# Exploring a minibinder for an archaeal DUF424 protein

The starting design is a 78-residue minibinder that lays a helix, its preceding loop and three strands against an archaeal DUF424 domain-containing protein.

Target sequence: MWSEVTYKGQVRLADMYYSRSIQYQGSLMINICDAELIGSRIREGNLEVEISKDYFHERIGEEDAIALLRSCSIANLVGKRIVAKALEMRLASPHSVRYINGVPFLMLFKFVHTY

Starting binder: NPSSLFFLLAWLLQQKLKKKGFPGVQVFAKPNDDDDPDNVKVTVIVAKDKKDFVKELTFDEKKDTLDDAYNAVKDALQ

On the binder's helix, W11 sits among target V49, F56, N76, V78 and F105, while Q14, Q15 and K18 make polar contacts. The strands face target I22, Y24 and M29. All structures and binding effects here are computed estimates, untested by experiment. Each step makes replacements in the current lead, initially this design.

## Step 1: F7K/Q15K

Binder F7 rests on target I100 and F105; binder Q15 hydrogen-bonds to the target's E50 backbone. Does F7K/Q15K enhance modelled binding?

Prediction: No, it reduces binding greatly. No reliable pose emerges to explain why, though lysine plausibly suits that greasy patch poorly.

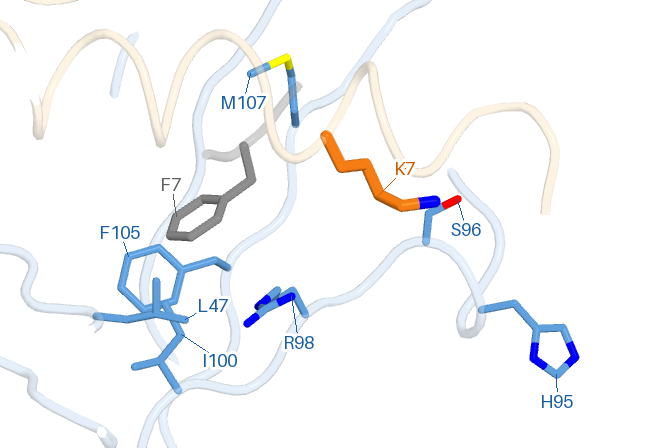
F7K near target I100 and F105, with the old side chain gray, the new one orange and target residues blue. Dashes in these pictures mark polar contacts in a single prediction; the description keeps to bonds found in a majority of the models.

## Step 2: L8A/L12N/G24N

Binder L8 grazes target L47, which binder L12 packs against; binder G24's backbone bonds to target R20. Should these replacements weaken or strengthen binding?

Prediction: They weaken it. The pose is uncertain, but losing two leucines may remove useful hydrophobic surface.

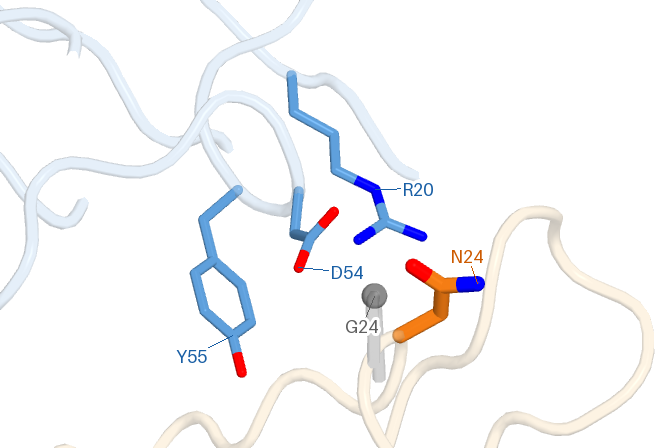
G24N near target R20, D54 and Y55.

## Step 3: A10P/Q26L

Binder A10 brushes target N76 and M107; binder Q26 hydrogen-bonds to target R20. What is the expected outcome of A10P/Q26L?

Prediction: Probably much improved binding, making this the current lead. Proline settles against target N76 and M107, and leucine against R20, I22 and Y55. Closer nonpolar packing may outweigh the lost hydrogen bond, though neither replacement is tested alone.

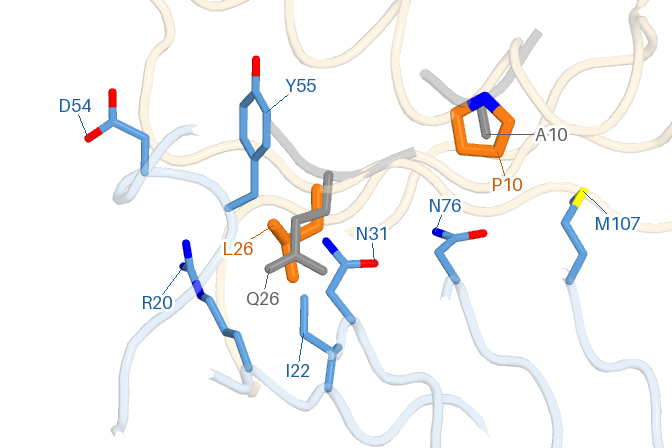
Q26L and A10P with target R20, I22, Y55, N76 and M107.

## Step 4: F6H/F28L

Binder F6 touches target M107 and F109; binder F28 meets target M29, I30 and I74. Is this variant predicted to bind more strongly or weakly than the current lead?

Prediction: More weakly. Histidine only skims target M107 and leucine keeps just M29, suggesting thinner packing at both sites.

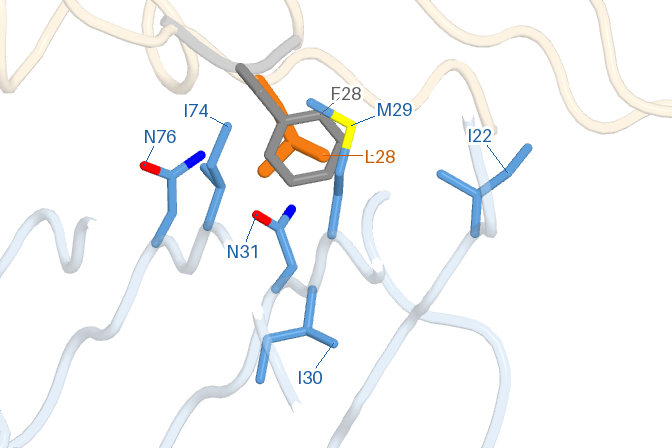
F28L near target M29, I30 and I74.

## Step 5: L5N/I45F

Binder L5 has no steady partner; binder I45 lies on target Y24 and M29. True or false: L5N/I45F would boost computed affinity?

Prediction: False; affinity stays about level, and the pair is dropped. Phenylalanine adds target I74, perhaps offset by contacts lost at binder F6 and F7.

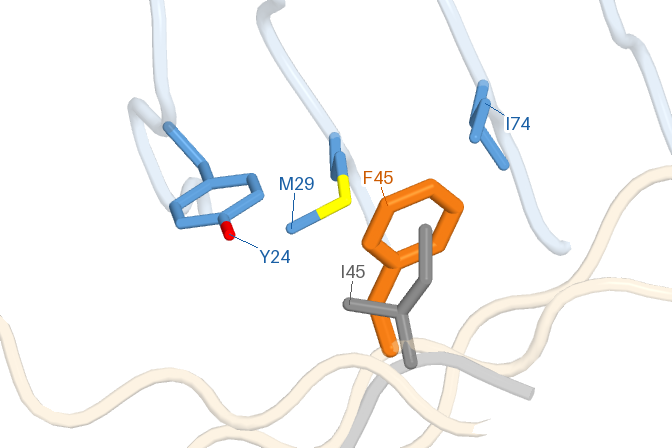
I45F with target Y24, M29 and I74.

## Step 6: P10G/A47I

Binder P10 presses on target N76 and M107, and binder A47 on target I22. How is modelled binding affected by P10G/A47I?

Prediction: Very negatively. Isoleucine adds target M29, but glycine loses proline's contacts and may loosen the helix.

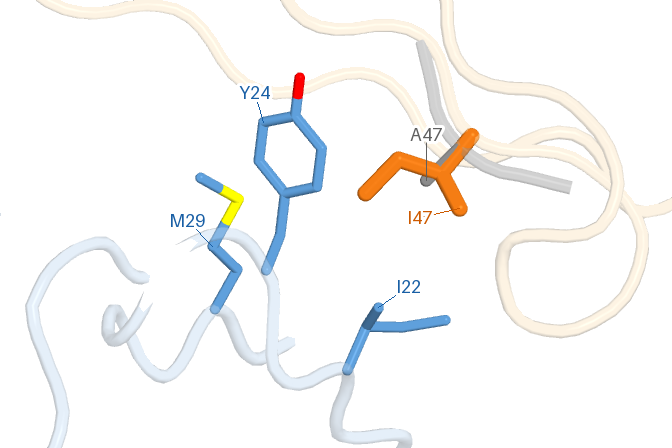
A47I with target I22, Y24 and M29.

## Step 7: F7G/P10E/E56A

Binder F7 covers target R98, I100, F105 and M107; binder P10 meets target N76 and M107; binder E56 bonds to target Y24. Does replacing all three enhance predicted binding?

Prediction: No, it reduces binding sharply. Glutamate keeps proline's partners, but glycine makes scant contact, alanine leaves target Y24 and the pose shifts. The damage may be shared.

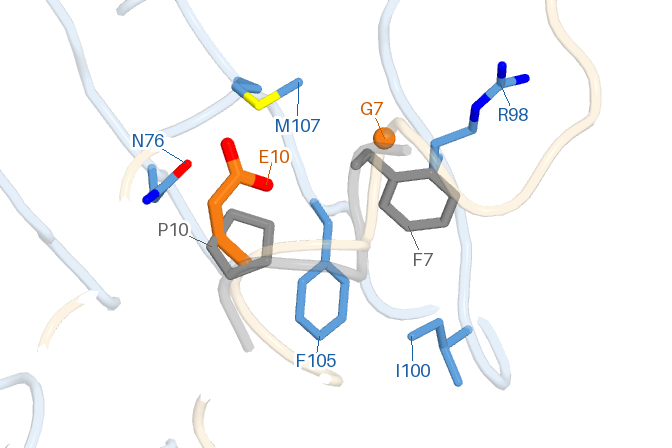
F7G and P10E near target N76, R98, F105 and M107.

## Step 8: I45F/V54I

Binder I45 and V54 both touch target Y24, with the former also on target M29. Does I45F/V54I weaken or strengthen computed binding?

Prediction: It strengthens binding and becomes the current lead. Phenylalanine again reaches target I74, while isoleucine stays on Y24. Since I45F brings no gain alongside L5N, its companion appears to matter.

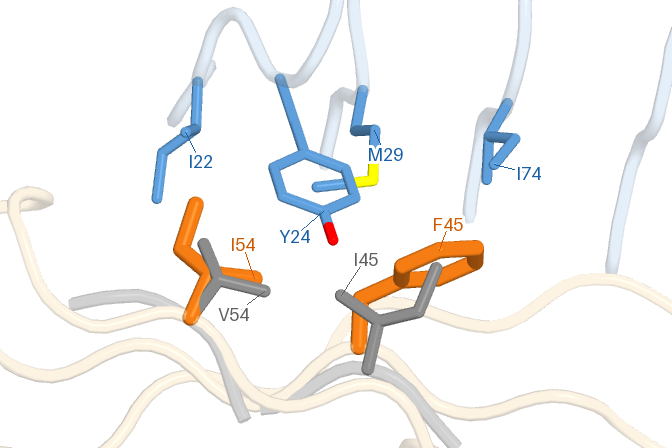
I45F and V54I with target Y24, M29 and I74.

## Step 9: F7P/P31K/A47F

Binder F7 now leans on target R98, and binder P31 on target M107 and F109; binder A47 grazes target I22. What outcome is expected from these replacements?

Prediction: Probably improved binding, so all three carry forward. Proline keeps target R98, lysine touches only lightly, and phenylalanine spans target I22, Y24 and M29. That broader coverage could help, but its contribution is not isolated.

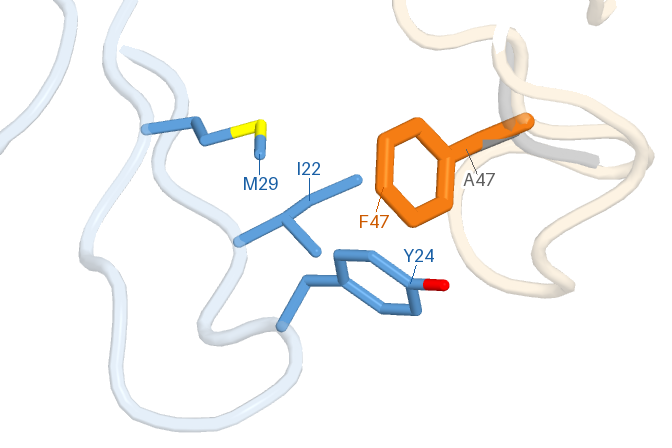
A47F with target I22, Y24 and M29.

## Step 10: F28W/D33H

Binder F28 contacts target I22, M29, I30 and N31; binder D33 brushes target F111. Is the modelled variant a stronger or weaker binder than the current lead?

Prediction: Weaker. Tryptophan adds packing and hydrogen bonds, while histidine finds no steady partner. Binder W11 loses target L77, L106 and M107, so the local gains may carry a cost elsewhere.

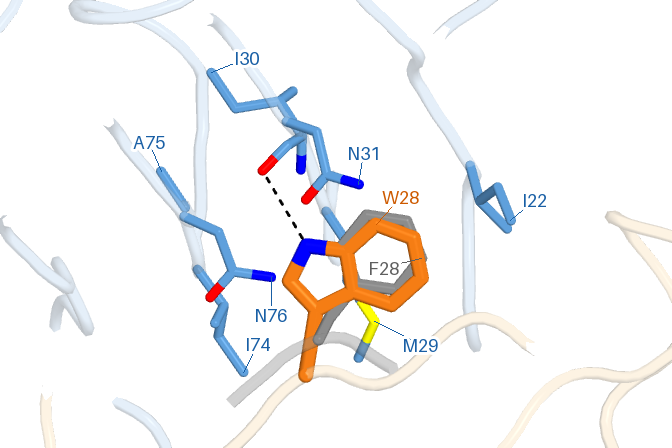
F28W with target I30, N31, I74 and A75.

## Step 11: L8M/F28R

Binder L8 touches target L47, R98, I100 and F105; binder F28 lies across target M29 to N31. True or false: L8M/F28R would raise predicted affinity?

Prediction: False; it stays roughly level. Methionine loses target L47. Arginine preserves the ring's contacts, probably through its long stem, and bonds to target N31 and the R20 backbone.

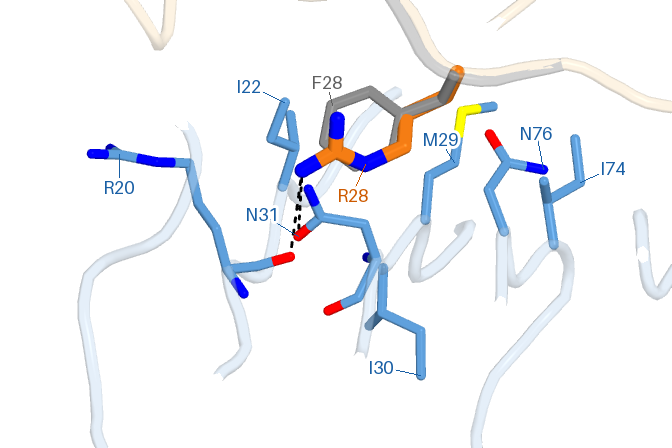
F28R with target R20, M29 and N31.

## Step 12: F28V/K50Y

Binder F28 touches target I22 and M29 to N31; binder K50 sits near the like-charged target R20. How does F28V/K50Y affect computed binding?

Prediction: It doesn't, really. Valine contacts target M29 and I74, and tyrosine R20 and D54. Relief of repulsion may balance the smaller side chain.

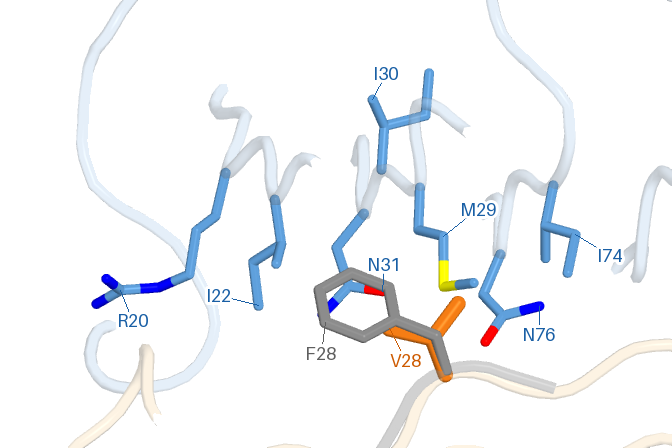
F28V with target M29 and I74.

## Step 13: P2D/W11F

Binder P2 skims target R98; binder W11 nestles among target N76 to V78 and F105 to M107. Does P2D/W11F enhance modelled binding?

Prediction: No, it reduces binding greatly. Aspartate has no stable contact, and phenylalanine trades target L77, L106 and M107 for V49 and F56. The smaller ring may fill this pocket less well.

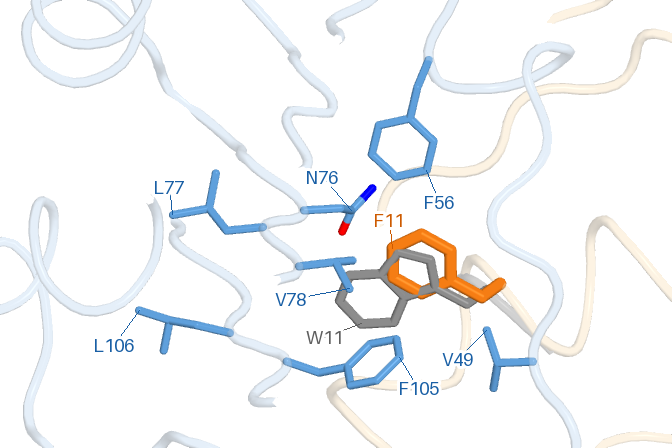
W11F among target V49, F56, N76, V78 and F105.

## Step 14: F47M/F53V

Binder F47 spans target I22, Y24 and M29; binder F53 also meets target Y24. Should F47M/F53V weaken or strengthen binding?

Prediction: It weakens binding considerably. Valine retains target Y24, but methionine keeps only I22, suggesting this surface prefers broad rings.

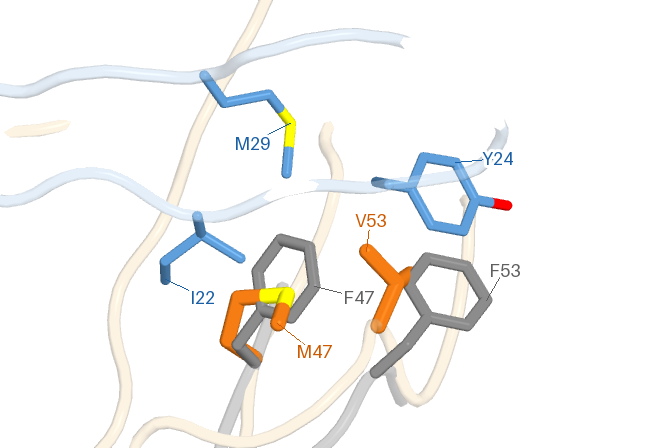
F47M and F53V with target I22, Y24 and M29.

## Step 15: P10H/V42P

Binder P10 and V42 both contact target M107, and the proline also meets target N76. What is the expected result of P10H/V42P?

Prediction: Probably much diminished binding. Histidine hydrogen-bonds to target N31 and N76, but both positions lose target M107. The new proline may also distort its strand.

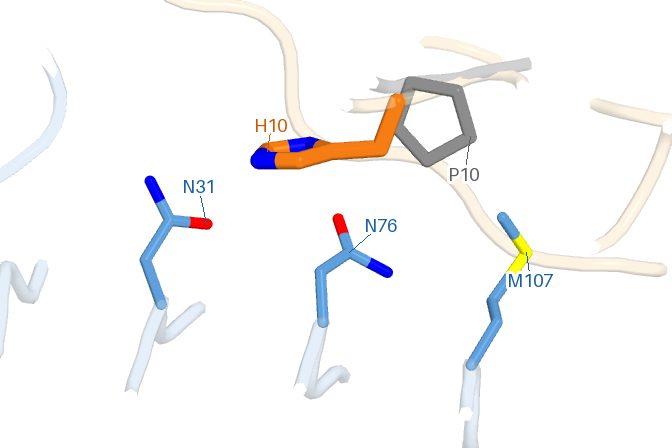
P10H with target N31, N76 and M107.

## Step 16: V42M/F47I

Binder V42 rests on target M107, and binder F47 on target I22, Y24 and M29. Is V42M/F47I predicted to be stronger or weaker than the current lead?

Prediction: Weaker. Methionine makes no lasting contact and isoleucine reaches only target I22, so lost packing is a likely cause.

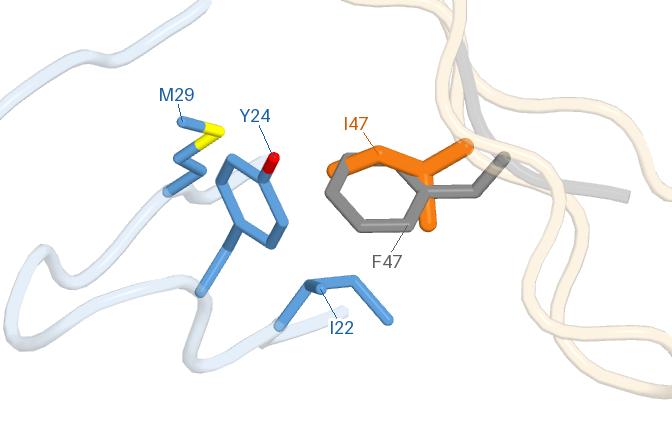
F47I with target I22, Y24 and M29.

## Step 17: K18R/F47L

Binder K18 bonds to target S52 and D54; binder F47 covers target I22, Y24 and M29. True or false: K18R/F47L would boost computed affinity?

Prediction: False; affinity goes down. Arginine forms salt bridges with target E50 and D54 but loses S52. Leucine holds only target I22, which may again leave too little coverage.

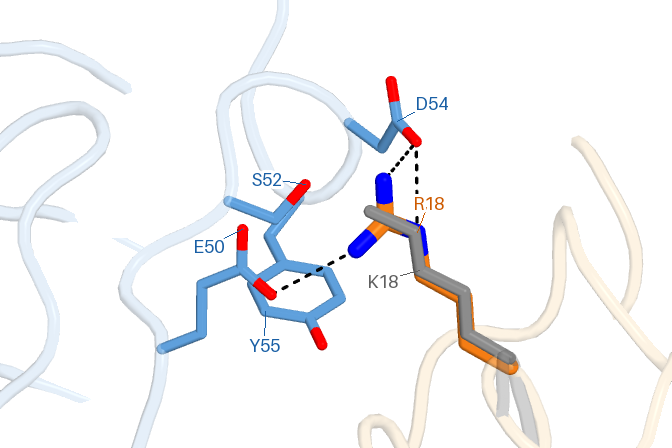
K18R with target E50, S52 and D54.

## Step 18: Q15E/F28H

Binder Q15 bonds to the backbone of target E48 and E50; binder F28 packs around target M29. How is modelled binding affected by Q15E/F28H?

Prediction: Negatively. Histidine bonds to target R20 and N31 but leaves I22. Glutamate pairs with target R41 yet approaches E50, where repulsion may outweigh the gain.

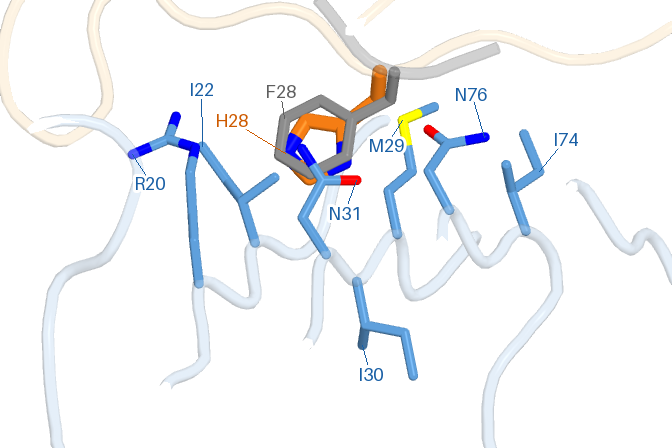
F28H with target R20, I22 and N31.

## Step 19: L8F/F28Y

Binder L8 lies against target L47, R98, I100 and F105, and binder F28 against target I22 and M29 to N31. Does L8F/F28Y enhance predicted binding?

Prediction: No, binding is essentially unaltered. Phenylalanine adds target Y99 and tyrosine keeps the same partners, apparently changing little.

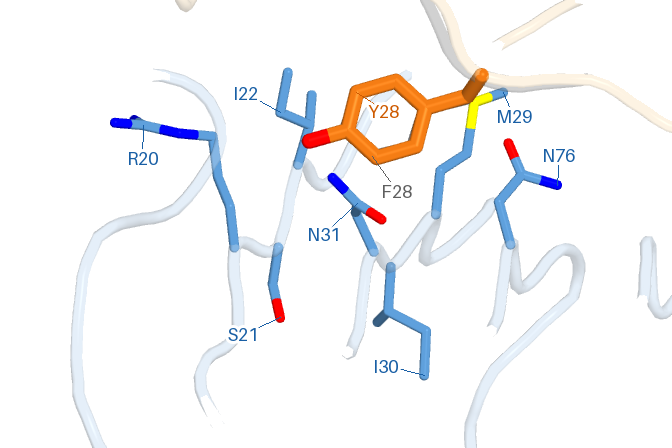
F28Y with target I22, M29, I30 and N31.

## What this target wants

The best design comes from step 9. It carries F7P/A10P/Q26L/P31K/I45F/A47F/V54I and is predicted to bind far better than the start.

Final binder: NPSSLFPLLPWLLQQKLKKKGFPGVLVFAKKNDDDDPDNVKVTVFVFKDKKDFIKELTFDEKKDTLDDAYNAVKDALQ

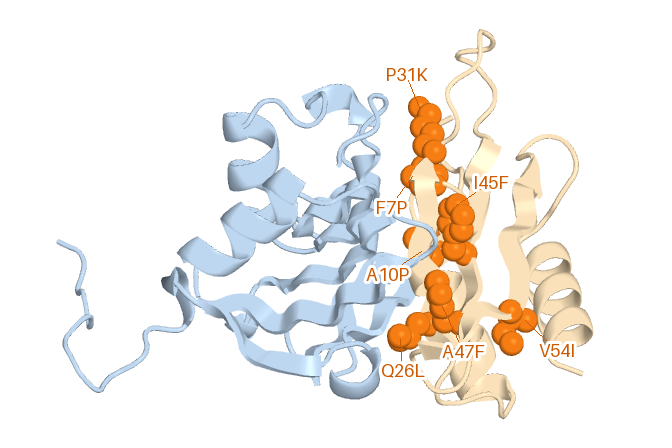
The final complex, with the target pale blue, the binder pale orange and side chains differing from the start as orange spheres.

On the binder's helix, the predictions favor proline at 10 against target N76 and M107, and tryptophan at 11 beside target V78 and F105. Binder Q15 and K18 supply polar bonds along target E48 to D54. On the strands, they favor nonpolar L26 and V42, with rings at 45, 47 and 53 around target I22, Y24 and M29.

Binder position 28 is more permissive: variants with arginine, valine or tyrosine hold level, although those with leucine, tryptophan or histidine fall behind. The predictions discourage replacing binder P10, shrinking W11, removing the ring at 47 or placing a charge at 15. Because every step combines replacements, these single-position preferences remain inferences.